Engineer: This site on a bacterial hydrogenase maturation protease mixes greasy side chains, exposed loop backbone and charged groups. How can a nanobody cover the greasy parts while satisfying the polar ones?

The target sequence is: MTSNATPFTVQLRSDGYLVLPVSLAQRFFPADTLLAMPRGNELWLLPTRGPGGGGLLLKQRNPAGDRSVLVREVLHDDGPTGDLPAFWDDERGALRVALVPASSMTTQMTTHSFTDIS

The starting nanobody is: QVQLVESGGGLVQTGGSLRLSCAASGRTGSLVLMGWFRQAPGKEREFVSSIILIFDEPFYANSVKGRFTISRDNAKNTVYLQMNSLKAEDTAVYYCAAAKLFRYYYYRPKHYDYWGQGTQVTVSS

Computed backbone of the complex, before any changes:
């Protein structure tokens, strides 16, 4: 699947916290909960209906209202960090974060098959 | 609280087939991953297969790829493991497991929150 929309930017910190700008978090994760799953070279974030439905809790990071969530255990230990491009997949109901640096946002992203690990 | 109950184990000859079932009950709406581990005598519990419930996306240990198939019914509370072309080395107690969170190292038992009591599978020559 390819997207022709301008990507959002999220930050994956070296301490394992994914930081979502307040506008993005309020728009797509209004209940402050989500499922996080790797798929191929992407991290998929699916909003959930609240704390009783499983998943991870978004916590306010600063007075501006940016949200953060710990994703260390969801991701490979050696994956990229920093500013990452993301786009909303309306058909799948997911924010899809590319696990490549955001400085490459003008390069076409290609989603590869998910790698099976044993 | 979630309870997992396995069934379908038994004695089968090499080359034969068995189908395991795992029924989940309780607060199952929080589950994201269900699967199977096995433990042979004197060995550590090892990953067999799991499935991401929302995507129906399966994972398999290399030792079972092509012979075992994990699936679930549409109600999302029961998973199945179809085991074909069984070998003596498949003899083990098979445990159903379930997790509230997906973790990258999905094949590690410590990442699963709920476990069944196990069902014996014995493959004889």

Analyst: It must replace the hydrogen bonds that buried groups lose with water. All structures and binding outcomes here are computed, with nothing measured. Numbering runs sequentially along each chain, without an antibody scheme. Mutations are always in the binder, and each candidate is compared with the parent sequence, the best design so far.

Engineer: In CDR3, Leu101 touches target Gly55 and Leu56. Binder Tyr104 lies against target Val74, Leu75 and His76, with a backbone hydrogen bond to Glu73. With L101T and Y104L, would the binder hold on more firmly?

Analyst: No, less firmly, the prediction says. Both replacements keep those partners, and binder Lys100 gains a backbone bond to target Gly55, but binder Tyr105 loses target Asp77. The smaller side chains may bury less surface.

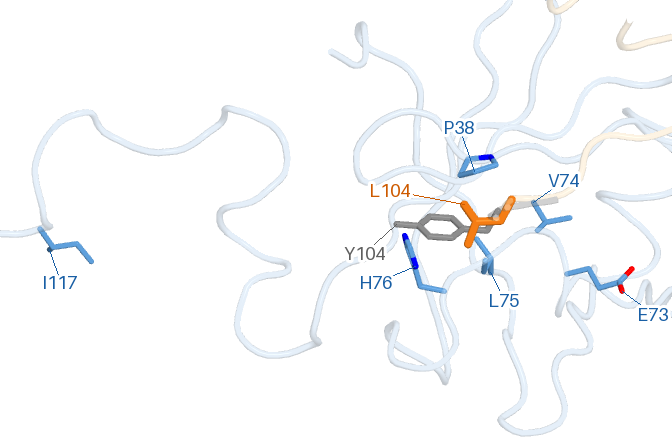
Y104L beside target Glu73 to His76, with the old side chain gray, the new one orange and target residues blue. In every panel, a dashed line is a polar contact in that particular model; a bond that most other predictions lack is treated as absent in the text.

Engineer: Binder Arg103 forms a salt bridge with target Glu73, next to binder Tyr104's patch. Does the R103K and Y104N candidate bind more tightly than the parent sequence?

Analyst: No, it is predicted to bind far less tightly, and it has no reliable placement. Lysine keeps the charge, so the loss may involve arginine's forked hydrogen-bonding group, the tyrosine ring, or both.

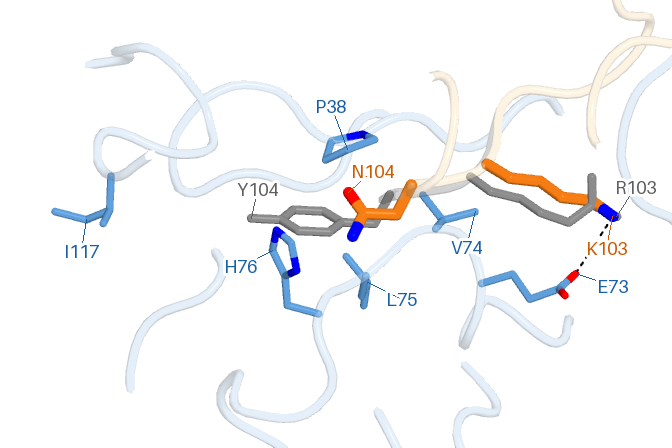
R103K and Y104N near target Pro38 and Glu73 to His76.

Engineer: Binder Phe102 rests on target Met37 and Pro38. Would F102R, with R103H at the salt bridge, disrupt binding?

Analyst: Yes, modelled binding is severely disrupted, and the pose is uncertain. Plausibly a charge suits that nonpolar patch poorly, while the shorter, mostly neutral histidine cannot replace the bridge.

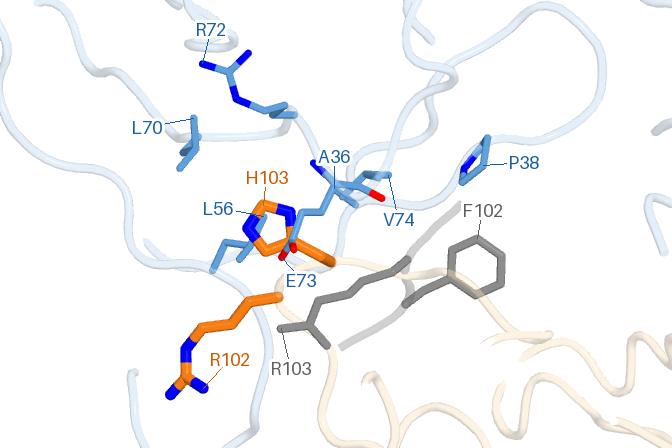
F102R and R103H laid onto the parent's pose, near target Pro38, Leu56 and Glu73.

Engineer: Binder Tyr107 touches target Ile117. Does Y107F, together with R103D opposite target Glu73, do anything to binding?

Analyst: Yes, the pair greatly weakens predicted binding, leaving no trustworthy arrangement. Repulsion between two acids is the likely cause, although the lost hydroxyl is not tested separately.

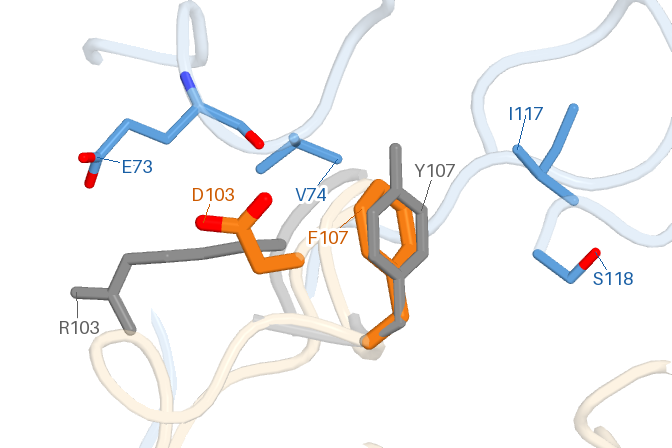
R103D and Y107F laid onto the parent's pose, near target Glu73 and Ile117.

Engineer: In CDR2, Phe55 contacts target Met37, Arg39, Trp44 and Leu46. True or false: F55L, with Y104W against target Val74 to His76, changes binding very little.

Analyst: False; predicted binding improves, and both mutations enter the parent sequence. Leu55 retains target Arg39 and Leu46, while Trp104 keeps the backbone bond and leans on target Glu73 and His76. Binder Val32, Ile54 and Lys100 gain contacts with target Gly54, Leu46 and Gly55 respectively, though polar links to target Asp77, Asp116 and Ser118 disappear. A broader ring at one position and less bulk at the other may let the loops settle better.

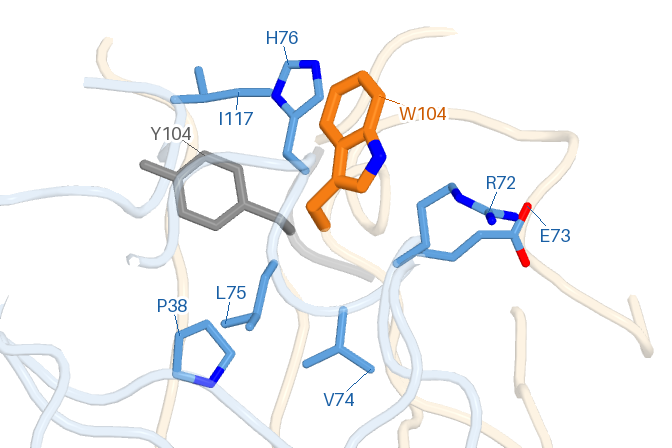
Y104W beside target Pro38 and Arg72 to His76.

Engineer: Binder Lys100 now bonds through its backbone to target Gly55, and binder Leu101 touches target Gly55 and Leu56. Are K100T and L101I likely to reinforce the interaction?

Analyst: Yes, reinforcement is predicted, and both are carried forward. The contacts stay the same, so they do not explain it. Perhaps these beta-branched residues steady an extended backbone.

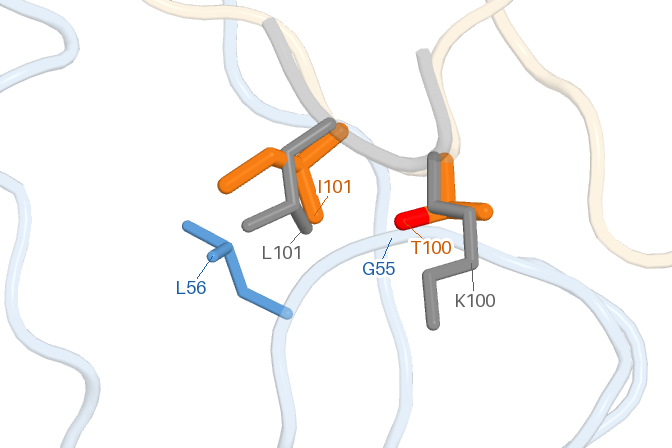
K100T and L101I beside target Gly55 and Leu56.

Engineer: In CDR1, Arg27 only grazes target Gly52. Would R27H, with T100D at the backbone link to target Gly55, give a firmer hold?

Analyst: No, the computed hold is far weaker. His27 hydrogen-bonds to target Gly52 and Asp100 keeps the backbone link, but binder Trp104 and Tyr105 lose some contact with target Glu73, and binder Phe102 leaves target Val74. The new negative charge may unsettle CDR3, though either mutation could be responsible.

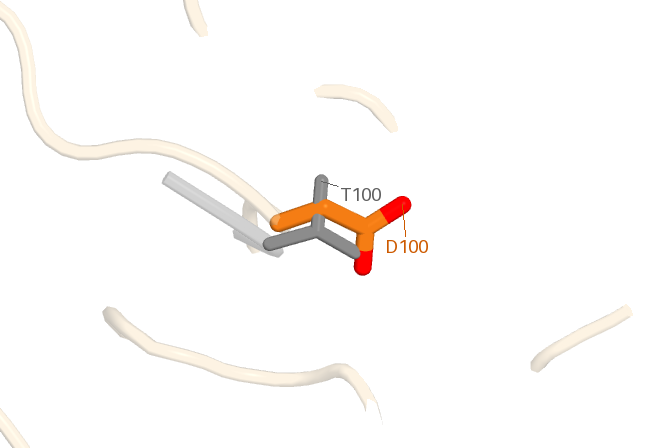
T100D, with no target residue close enough to be drawn.

Engineer: Binder Thr100 bonds to target Gly55, and binder Trp104 covers target Glu73, Leu75 and His76. Does restoring the starting residues, T100K and W104Y, tighten binding?

Analyst: No, it is expected to loosen. Both backbone bonds survive and Tyr104 returns to target Val74 to His76, but binder Tyr105 loses target Glu73 and binder Ile101 loses target Gly55. The parent's residues may help position their neighbours.

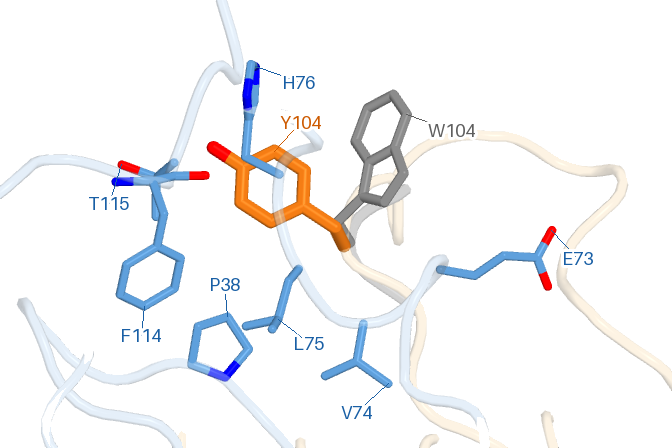
W104Y near target Pro38 and Glu73 to His76.

Engineer: Binder Leu55 nestles against target Trp44 and Leu46. Would L55Q, with T100Y at the link to target Gly55, disrupt binding?

Analyst: Yes, the predicted disruption is large, with no dependable pose. A polar amide probably suits that greasy patch badly, and tyrosine may crowd CDR3.

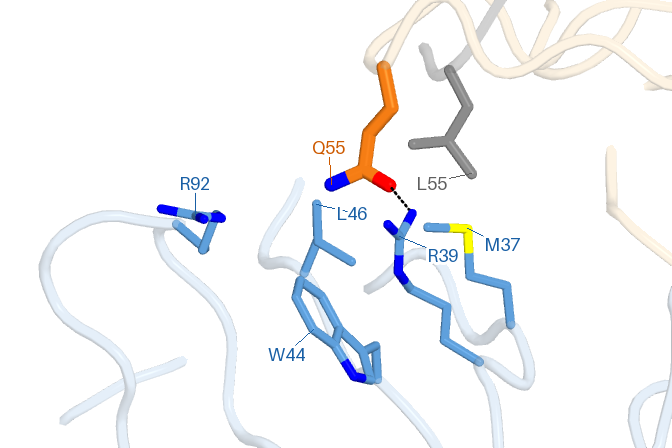
L55Q among target Met37, Arg39, Trp44 and Leu46.

Engineer: R27L replaces the arginine brushing target Gly52, and R103F the one paired with target Glu73. Do they affect binding at all?

Analyst: Yes, computed binding falls sharply, and the binder cannot be placed with confidence. Phenylalanine cannot form the salt bridge, which seems a likelier cause than losing a glancing contact.

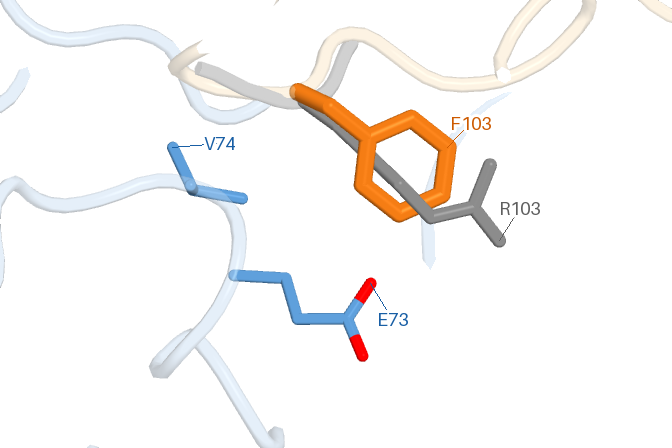
R103F beside target Glu73 and Val74.

Engineer: In CDR1, Ser30 shares a backbone hydrogen bond with target Gly52. True or false: S30L, with R103Y at the bridge to target Glu73, makes little difference.

Analyst: False; predicted binding deteriorates greatly, again without a settled pose. Tyrosine can donate a hydrogen bond but lacks the positive charge, and leucine may be too bulky beside the target's glycine loop.

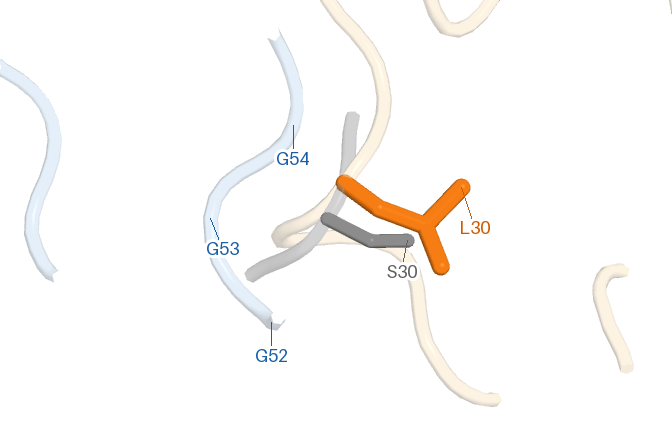
S30L beside target Gly52, Gly53 and Gly54.

Engineer: Binder Gly29 skims target Gly52 to Gly54. Is G29D, with S30F at the backbone bond to target Gly52, likely to reinforce the interaction?

Analyst: No, it is predicted to be badly undermined. Asp29 gains a salt bridge with target Arg49, while Phe30 touches target Gly52 without the backbone bond. The bridge may not repay the cost of stripping water from the acid or accommodating the ring.

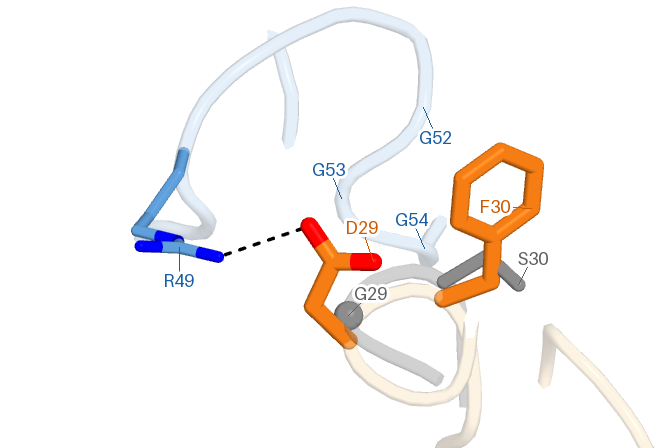
G29D and S30F near target Arg49 and Gly52 to Gly54.

Engineer: Binder Tyr105 hydrogen-bonds to target Glu73, which binder Trp104 also touches. With W104Y and Y105R, would the grip be firmer?

Analyst: No, the modelled grip is weaker. Tyr104 keeps the backbone bond, but Arg105 finds no steady partner and binder Phe102 loses target Val74. Apparently a positive charge near an acid is not enough without suitable geometry.

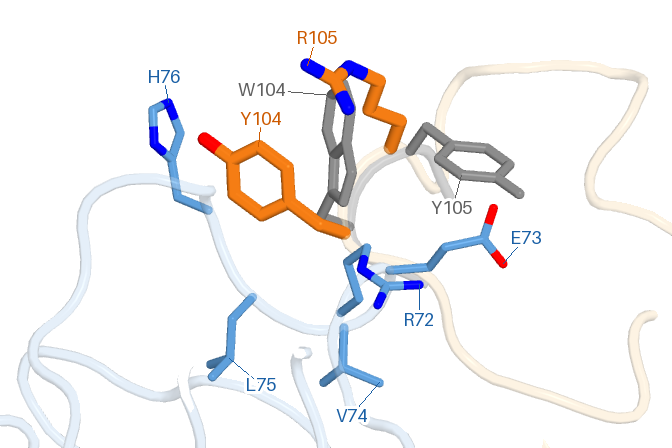
W104Y and Y105R beside target Arg72 to His76.

Engineer: In CDR2, Ile52 touches target Met37 and Ile54 touches target Leu46. Does the I52V and I54Y candidate bind more tightly?

Analyst: Yes, tighter binding is predicted, and it becomes the parent sequence. Val52 stays on target Met37, joined by binder Phe59. Tyr54 lies against target Leu35 and Thr48 and hydrogen-bonds to the backbone of Gly53. A ring with a polar tip plausibly suits this boundary between strand and loop, though its contribution is not isolated.

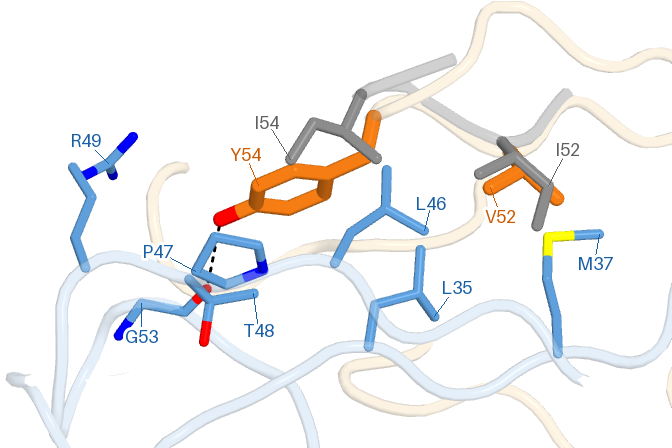
I52V and I54Y near target Leu35, Met37, Thr48 and Gly53.

Engineer: Binder Gly29 now bonds through its backbone to target Arg49, and binder Trp104 still covers target Glu73, Leu75 and His76. Would G29F and W104K disrupt binding?

Analyst: No, predicted binding looks about the same, so the parent sequence stays. Phe29 meets target Arg49 and Gly53. Lys104 runs along target Glu73 to His76, adding hydrogen bonds to the backbones of Arg72 and Leu75. Binder Ser30, Tyr54 and Ile101 each lose a contact with the glycine loop, so gains and losses may cancel.

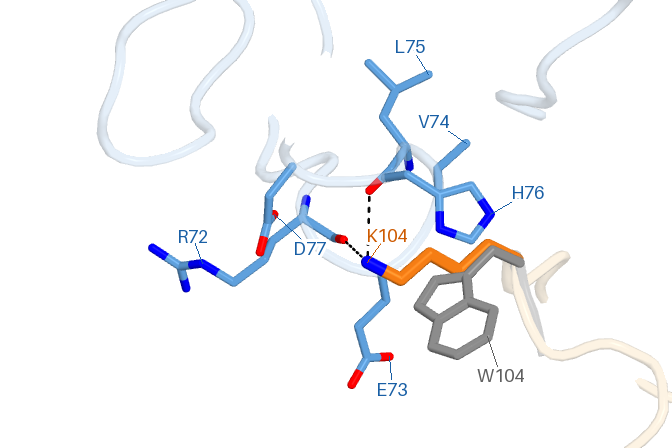
W104K beside target Arg72 to Asp77.

Engineer: Binder Leu55 contacts target Arg39, Trp44 and Leu46. Does L55F, with W104Y at the ring over target Glu73, Leu75 and His76, do anything to binding?

Analyst: Yes, the pair weakens computed binding. Phe55 adds target Met37 and Tyr104 shifts toward target Val74, but binder Tyr54 and Tyr105 lose their hydrogen bonds and binder Phe59 leaves target Met37. The larger residue at 55 may displace its neighbours.

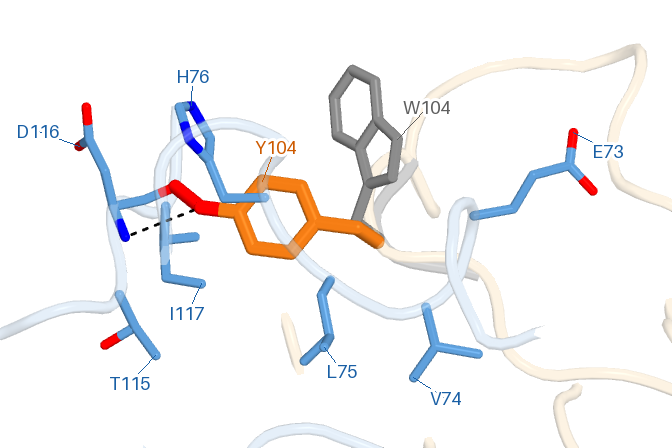
W104Y near target Glu73 to His76 and Thr115 to Ile117.

Engineer: Which design is best overall?

Analyst: The one carrying I52V, I54Y, F55L, K100T, L101I and Y104W. It is predicted to bind far better than the start, with a confidently modelled interface.

Its sequence is: QVQLVESGGGLVQTGGSLRLSCAASGRTGSLVLMGWFRQAPGKEREFVSSIVLYLDEPFYANSVKGRFTISRDNAKNTVYLQMNSLKAEDTAVYYCAAATIFRWYYYRPKHYDYWGQGTQVTVSS

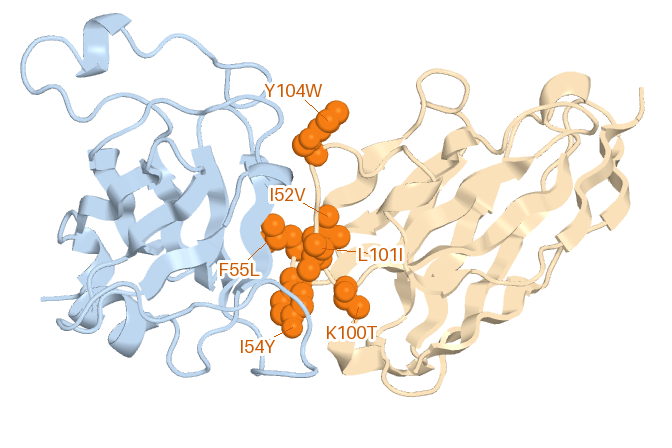
The whole final complex, with the target pale blue, the binder pale orange and side chains that differ from the start as orange spheres.

Engineer: What does this target want from a binder?

Analyst: Every candidate changes two residues, so single-position preferences are inferences. Around target Glu73, the predictions favor binder Arg103 for the salt bridge, Trp104 for broad packing and Tyr105 for a hydrogen bond. Tryptophan at 104 beats tyrosine in every pairing, though lysine holds level alongside Phe29.

Over the target's strands, they favor nonpolar binder residues, Val32, Val52, Leu55, Phe59 and Phe102, with binder Glu57 pairing with target Arg39. Along the target's glycine loop, they favor compact binder Ser30 and Thr100 making backbone bonds, branched Ile101 for packing, and Tyr54 reaching in with its polar tip.

They argue most consistently against replacing binder Arg103, since every such candidate fares far worse. They also discourage polar residues at binder positions 55 and 102, bulk at 30, and acid or a large ring at 100. An extra salt bridge or hydrogen bond does not by itself promise better predicted binding.